Fitting a minibinder to a YecA family protein

The surface this binder covers, on a YecA family protein from Enterobacterales, is built from several helices and their neighboring loops. It mixes tryptophans and other hydrophobic side chains with acidic and polar groups. The binder, an 85-residue minibinder, lays its first helix across this patch and reaches the loops with its second.

Target sequence: MNNASLEERIYAINWNSSCTAYGPANDVPELLIQLASDDHEAAMTASHKLWCGLCHQHVSMAPAGYIALPFILEILDSADELLTVEILDILWGFAQCCIETGPHAPDYFEPTRERLIVELPRFSLLSEHSNELISQFASEIIKSLSQT

Starting binder: MSREVTYEDEKKARLFYYQQGLLFPSEEENEEAIEALAEIFHYAKNGEATAEEAYEMFLDVFGEYMENEGFDKEEIREKFMEQVQ

Backbone model:
Amino acid sequence: MNNASLEERIYAINWNSSCTAYGPANDVPELLIQLASDDHEAAMTASHKLWCGLCHQHVSMAPAGYIALPFILEILDSADELLTVEILDILWGFAQCCIETGPHAPDYFEPTRERLIVELPRFSLLSEHSNELISQFASEIIKSLSQT
Amino acid sequence: MSREVTYEDEKKARLFYYQQGLLFPSEEENEEAIEALAEIFHYAKNGEATAEEAYEMFLDVFGEYMENEGFDKEEIREKFMEQVQ
Repeated sequence: MNNASLEERIYAINWNSSCTAYGPANDVPELLIQLASDDHEAAMTASHKLWCGLCHQHVSMAPAGYIALPFILEILDSADELLTVEILDILWGFAQCCIETGPHAPDYFEPTRERLIVELPRFSLLSEHSNELISQFASEIIKSLSQT
Repeated sequence: MSREVTYEDEKKARLFYYQQGLLFPSEEENEEAIEALAEIFHYAKNGEATAEEAYEMFLDVFGEYMENEGFDKEEIREKFMEQVQ
């Protein structure tokens, strides 16, 4: 039940009922599988497409980003250093976009921000990483979540 | 002469771009701006441009945008020089 594979849990969601920057979120499950794969080139390509589709290059976060967030955080647990930088860039896009609060903000902004705040201990640890790109991207996520 | 932008150049350009709030309105314009900035960082890193020449290139891409949006050019210049020096 809760032991379902990552792939099974991803495909259990009706992605067509949500949206990316480009329309219905039909492509997101395959991109998440590619992001998680051992095929480094496919994972890096998927990270770019998710960066564009889920946070629209930091311009605006789509509702499929919130649905994808727990899977992205899980994939981060096992990512190599290059993929970690890519995932942190996506998470930074989420954090920057979800700064807006109040009655006019999309309803998934506050839950996204709350979920990322739960991860602050992880981002704090990554901000101390010896890989300068990892530490800098993690630091930017922390700054965005503090709204400074 | 190498014009091949590295992964590190591109990522440092993204960091600088979003840190300064340089956010063009379209996906295509964002990608082009980040790519141009990565090329500028590449030239400065490889000694193909001085820091001052790199900043001139930066102004060619971002100068009008920064003026129109009311950015503090001197503050951004200081941050830019930290990247290329």

Each mutant is made from the best design so far, the incumbent, and compared with it. All structures and binding changes here come from a computer's assessment of the interface, not from measurement.

The first mutant carries R14K. Binder residue R14, in the first helix, rests against target W51 and forms a salt bridge with target D89. The swap is predicted to leave the complex about as stable as before, so the starting design stays. Lysine keeps the same partners, which suggests that either long, positive side chain can serve in this setting.

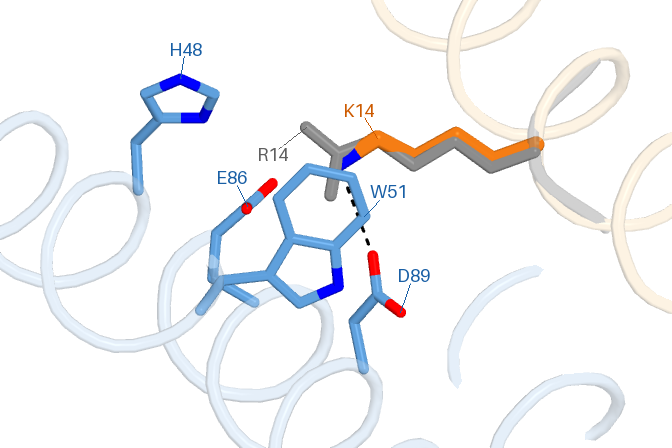
R14K, with the old side chain in gray, the new one in orange, and target H48, W51, E86 and D89 in blue. Throughout, dashed lines are the polar contacts of just the one model drawn; a bond that most other predictions lack is treated as absent in the text.

One turn along, Y18M replaces a tyrosine that touches target W51, Q57, H58 and W92 and hydrogen bonds to the Q57 backbone. Predicted stability hardly moves, and the mutation is dropped. Methionine reaches the same residues without the hydrogen bond, while binder E27 and N30 gain bonds to target Q57 that may compensate.

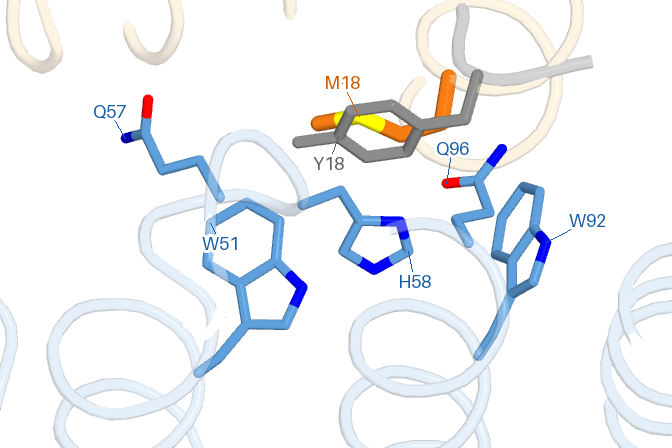
Y18M beside target W51, Q57, H58 and W92.

K11M changes a first-helix lysine that lies against target V85, L133 and F137 and forms salt bridges with E86 and D89. This mutation is predicted to stabilize the complex, and the mutant becomes the incumbent. Methionine keeps the hydrophobic contacts, and binder R14 picks up the bridge to target E86. An uncharged side chain probably suits this greasy patch better, with the arginine left to pair with the acids.

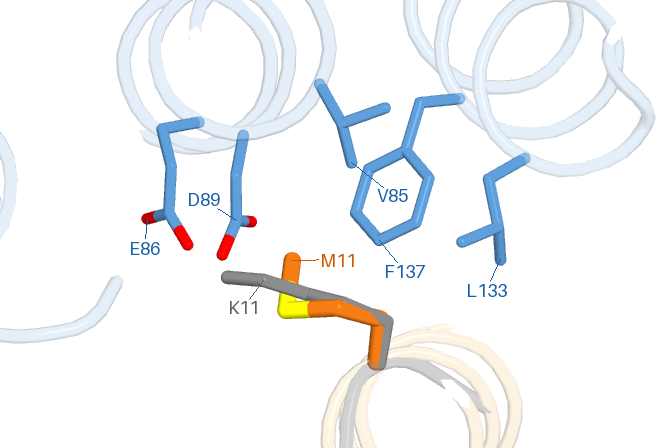
K11M among target V85, E86, D89, L133 and F137.

In the binder's second helix, N30L replaces an asparagine that only grazes target Q57 and V59. It is predicted to destabilize the complex severely and is discarded. Leucine settles against target W51 and Q57, but binder Q19, E27 and E31 lose their respective packing against target W92, H56 and Q57. Making room for the leucine may shift the surrounding interface.

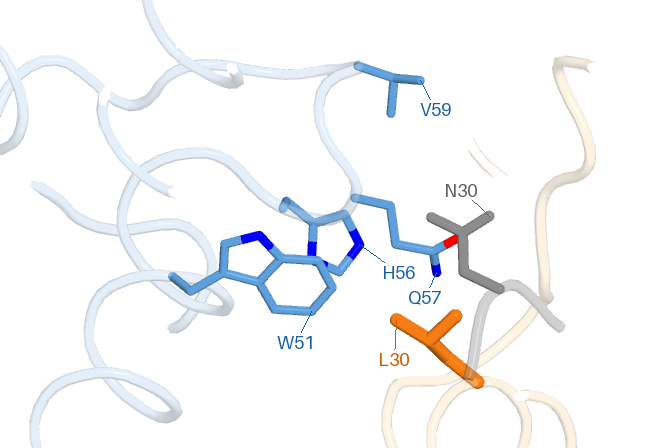
N30L near target W51, H56, Q57 and V59.

The next mutant combines Y7R, M11K and E27P. In the first helix, Y7 touches target M44, L82 and E86, hydrogen bonding to E86 and the L82 backbone, while M11 covers target V85, L133 and F137. In the second, E27 hydrogen bonds to target Y22 and Q57 and touches H56. Together the mutations are predicted to destabilize the complex greatly, and none is kept. R7 and K11 form salt bridges to target E86, which binder R14 lets go, and P27 touches only target H56. Lost packing and hydrogen bonds plausibly outweigh the new charge pairs, though no single mutation can be blamed.

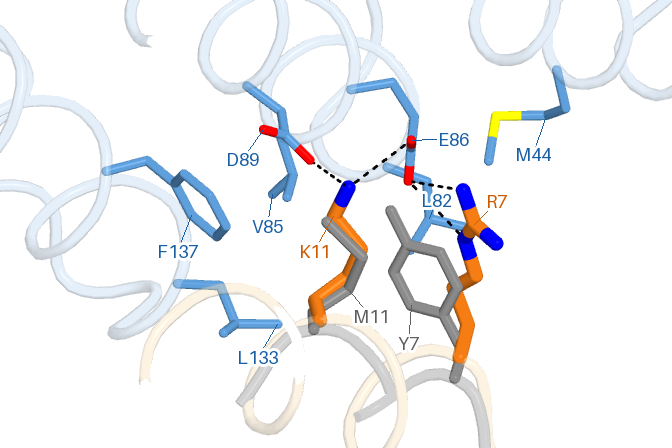
M11K and Y7R with target M44, L82, V85, E86, D89, L133 and F137.

Q19L, N30R and Q83F also arrive together. Binder Q19, in the first helix, touches target W92 and hydrogen bonds to E140; N30 skims the target's Q57 loop; and Q83, in the fourth helix, has no lasting contact. The prediction is a strongly destabilized complex, so the incumbent stands. No reliable bound arrangement emerges, leaving the cause open, although leucine cannot make glutamine's hydrogen bond.

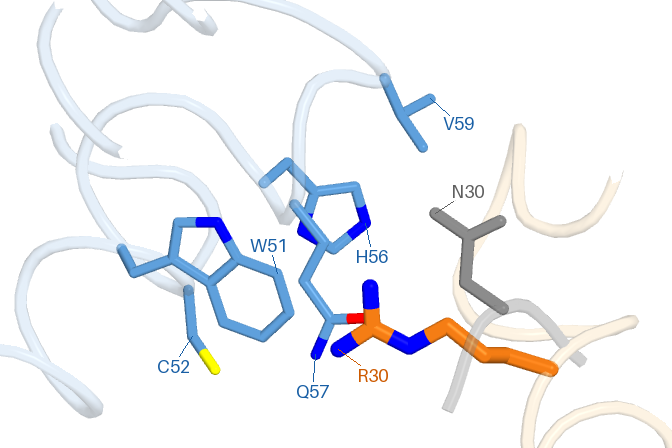
N30R, overlaid on the incumbent's pose, with target W51, C52, H56, Q57 and V59.

R14Y puts an aromatic ring in place of the arginine that now bridges target E86 and D89 while leaning on W51. It is predicted to destabilize the complex sharply, and arginine stays. The tyrosine looks well connected, hydrogen bonding to target W51, H58 and D89 and touching W92 and F137. However, the salt bridges vanish, and binder M11, Y18 and E27 each lose an interaction. Positive charge beside the target's acids seems to matter more than the added contacts.

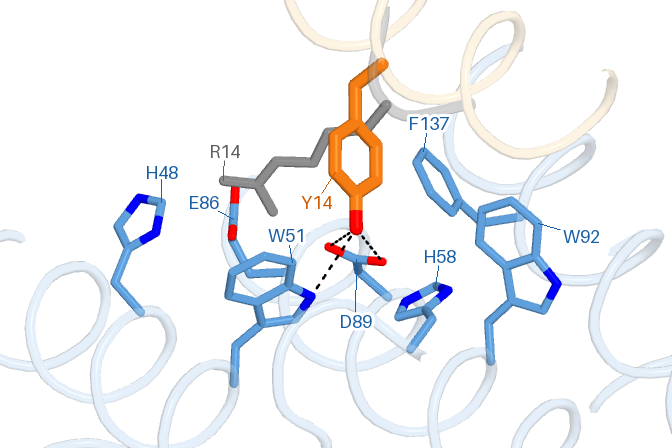
R14Y amid target W51, H58, E86, D89, W92 and F137.

Y7H alters the tyrosine that sits against target M44 and L82 and hydrogen bonds to E86 and the L82 backbone. Histidine is predicted to stabilize the complex, and it joins M11 in the incumbent. It gives up the backbone bond but keeps the M44 and L82 packing and the E86 bond. Binder M11 gains contact with target E86 and D89, and binder I34 with W51, while binder Y18, Q19 and E27 each shed an interaction. The smaller ring may let the helix seat better, though the contacts give a mixed picture.

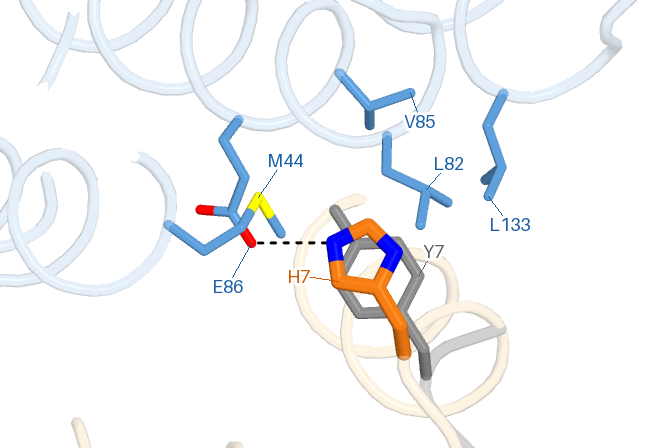
Y7H next to target M44, L82, V85, E86 and L133.

Another mutant carries Y18L, L22I and T50D. Binder Y18 now touches target Q57, H58 and W92 and still bonds to the Q57 backbone, whereas L22 and T50 sit in binder loops without regular target contact. The set is predicted to stabilize the complex, and all three mutations are carried forward. L18 rests on target H58 and W92, binder E27 gains a backbone hydrogen bond with target Q57, and I22 and D50 stay off the interface. As with Y18M, hydrophobic packing seems sufficient at position 18, but the gain cannot be assigned to leucine alone.

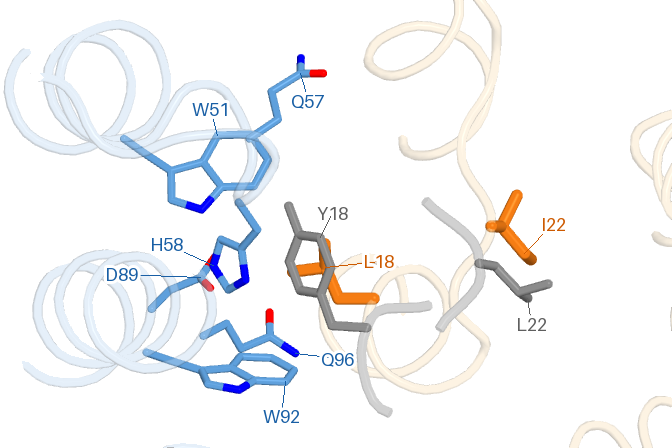
Y18L and L22I with target W51, Q57, H58 and W92.

E10K reverses the charge of a first-helix residue that has no persistent partner on the target. A large destabilization of the complex is predicted, and E10 is retained. Lysine finds no partner either, yet binder H7 loses its packing against target L82, and binder E27 and N30 lose hydrogen bonds with Q57. The effect appears indirect, perhaps through repulsion of binder R14 one turn away.

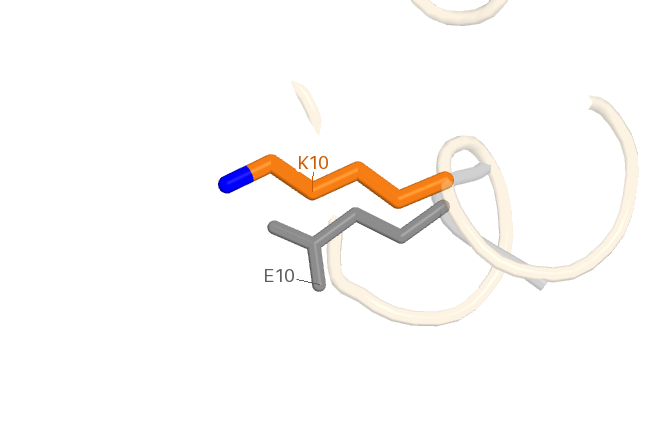
E10K, with no target residue near enough to draw.

Next come R14K, F16L and K45R in one mutant. By now binder R14 hydrogen bonds to target H48, besides touching W51 and bridging E86 and D89. F16 in the first helix and K45 in the second make no consistent target contact. The combination is predicted to destabilize the complex heavily and is set aside. L16 and R45 remain unengaged, and K14 keeps only target W51 and D89. Lysine matched arginine when those were its only partners, so it may fall short of the expanded role, although the other mutations could contribute.

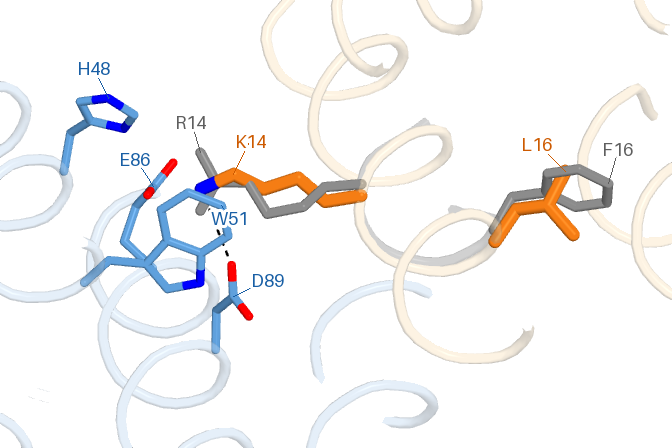
R14K and F16L with target H48, W51, E86 and D89.

K45R is then tested alone, at that same second-helix site outside the interface. Predicted stability is essentially unchanged, and the incumbent keeps its lysine. Arginine gains no target contact. This points to R14K, F16L or the combination as the source of the previous loss.

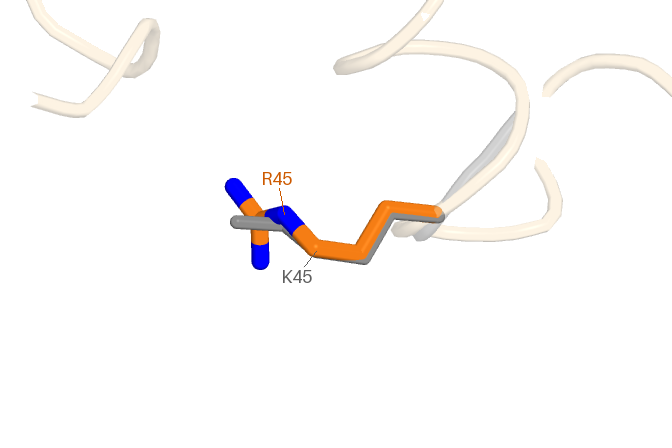
K45R, with no target residue within drawing distance.

E78R flips a charge in the binder's fourth helix, where the glutamate does not engage the target. The complex is predicted to be neither stabilized nor destabilized to any real degree, so E78 remains. Arginine is equally uninvolved, which probably explains the tolerance.

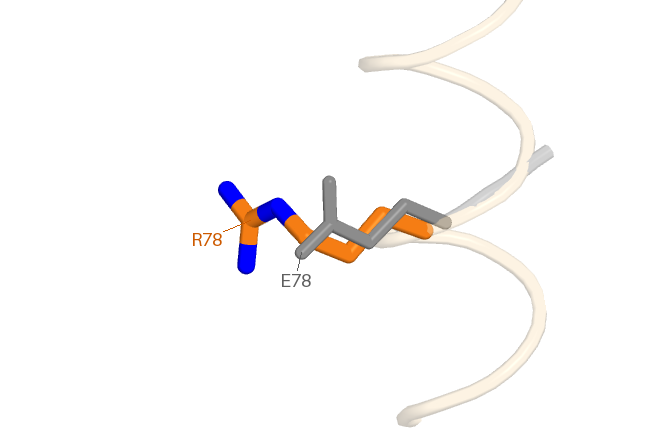
E78R, too far from the target for any of its residues to appear.

Back in the first helix, E8Y replaces a glutamate that lies against target L133. The mutation is predicted to destabilize the complex severely and is not adopted. The mutant cannot be placed on the target with confidence, so contacts offer no explanation; added bulk and lost charge are both possibilities.

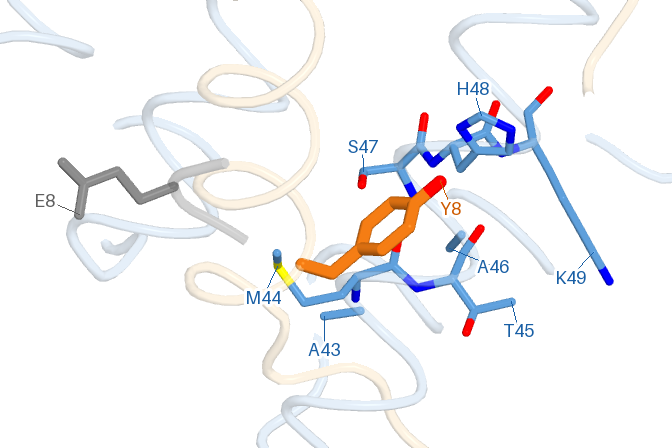
E8Y, superimposed on the incumbent's pose, with target M44, T45, S47, H48 and K49.

F24L trims a residue in the loop between the binder's first two helices, where phenylalanine has no regular hold on the target. The predicted effect on the complex is about neutral, and the incumbent is unchanged. Leucine also stays clear of the interface, suggesting that the ring contributes little to it.

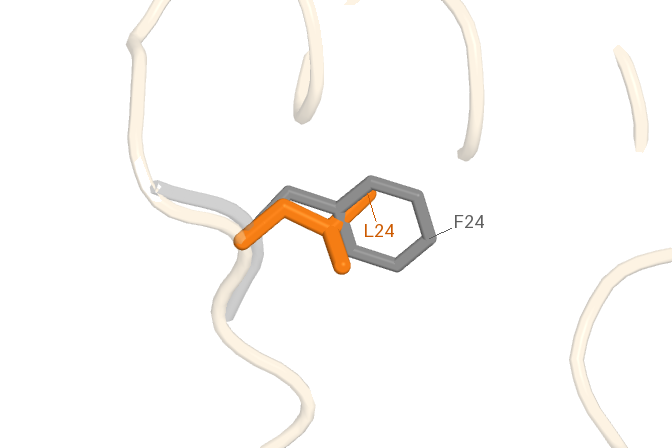
F24L, with no target residue close enough to show.

H7F, Q19R and N30L together change binder residues that hydrogen bond to target E86, E140 and Q57, respectively; H7 also touches target M44 and L82. They are predicted to destabilize the complex greatly, and none is retained. There is no trustworthy bound structure to inspect. Phenylalanine and leucine cannot make the old side-chain hydrogen bonds, and N30L fared poorly alone, but each mutation's share is unknown.

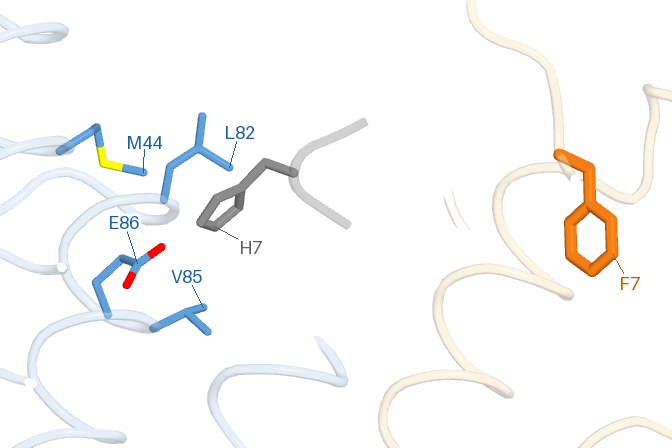
H7F, laid over the incumbent's pose, with target M44, L82, V85 and E86.

The best design overall carries Y7H, K11M, Y18L, L22I and T50D. Its complex is predicted to be far more stable than the starting one, and its interface is modelled with confidence.

Final binder: MSREVTHEDEMKARLFYLQQGILFPSEEENEEAIEALAEIFHYAKNGEADAEEAYEMFLDVFGEYMENEGFDKEEIREKFMEQVQ

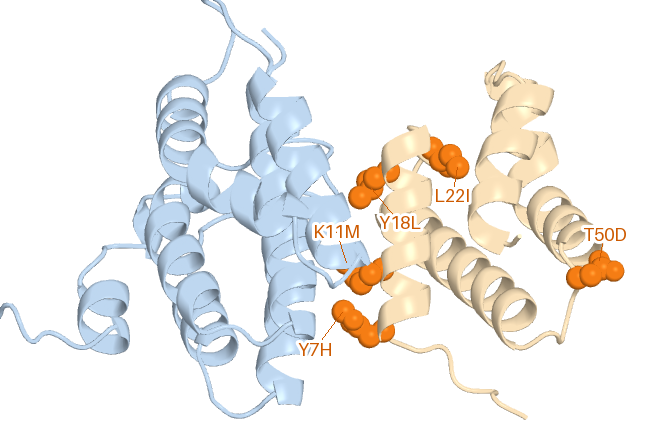
The whole final complex, with the target in pale blue, the binder in pale orange and the side chains that differ from the start as orange spheres.

For this target, the predictions favor a first helix that matches hydrophobic patches and acidic groups side by side. Binder position 7 does best, among the residues tried, with histidine, a compact ring that covers target M44 and L82 while bonding to E86. Position 11 prefers methionine to lysine against target V85, L133 and F137. Position 14 calls for positive charge, with arginine able to reach target H48, W51, E86 and D89. Leucines at 15 and 18 cover target W92, and no aromatic ring appears necessary at 18.

Around that core, the favored design keeps polar side chains: binder Q19 for target E140, and binder E27, N30 and E31 for the region around target Y22, H48 and Q57. The predictions argue against tyrosine at binder positions 8 and 14, leucine at 30, and lysine at 10, even though that last position has no lasting contact with the target.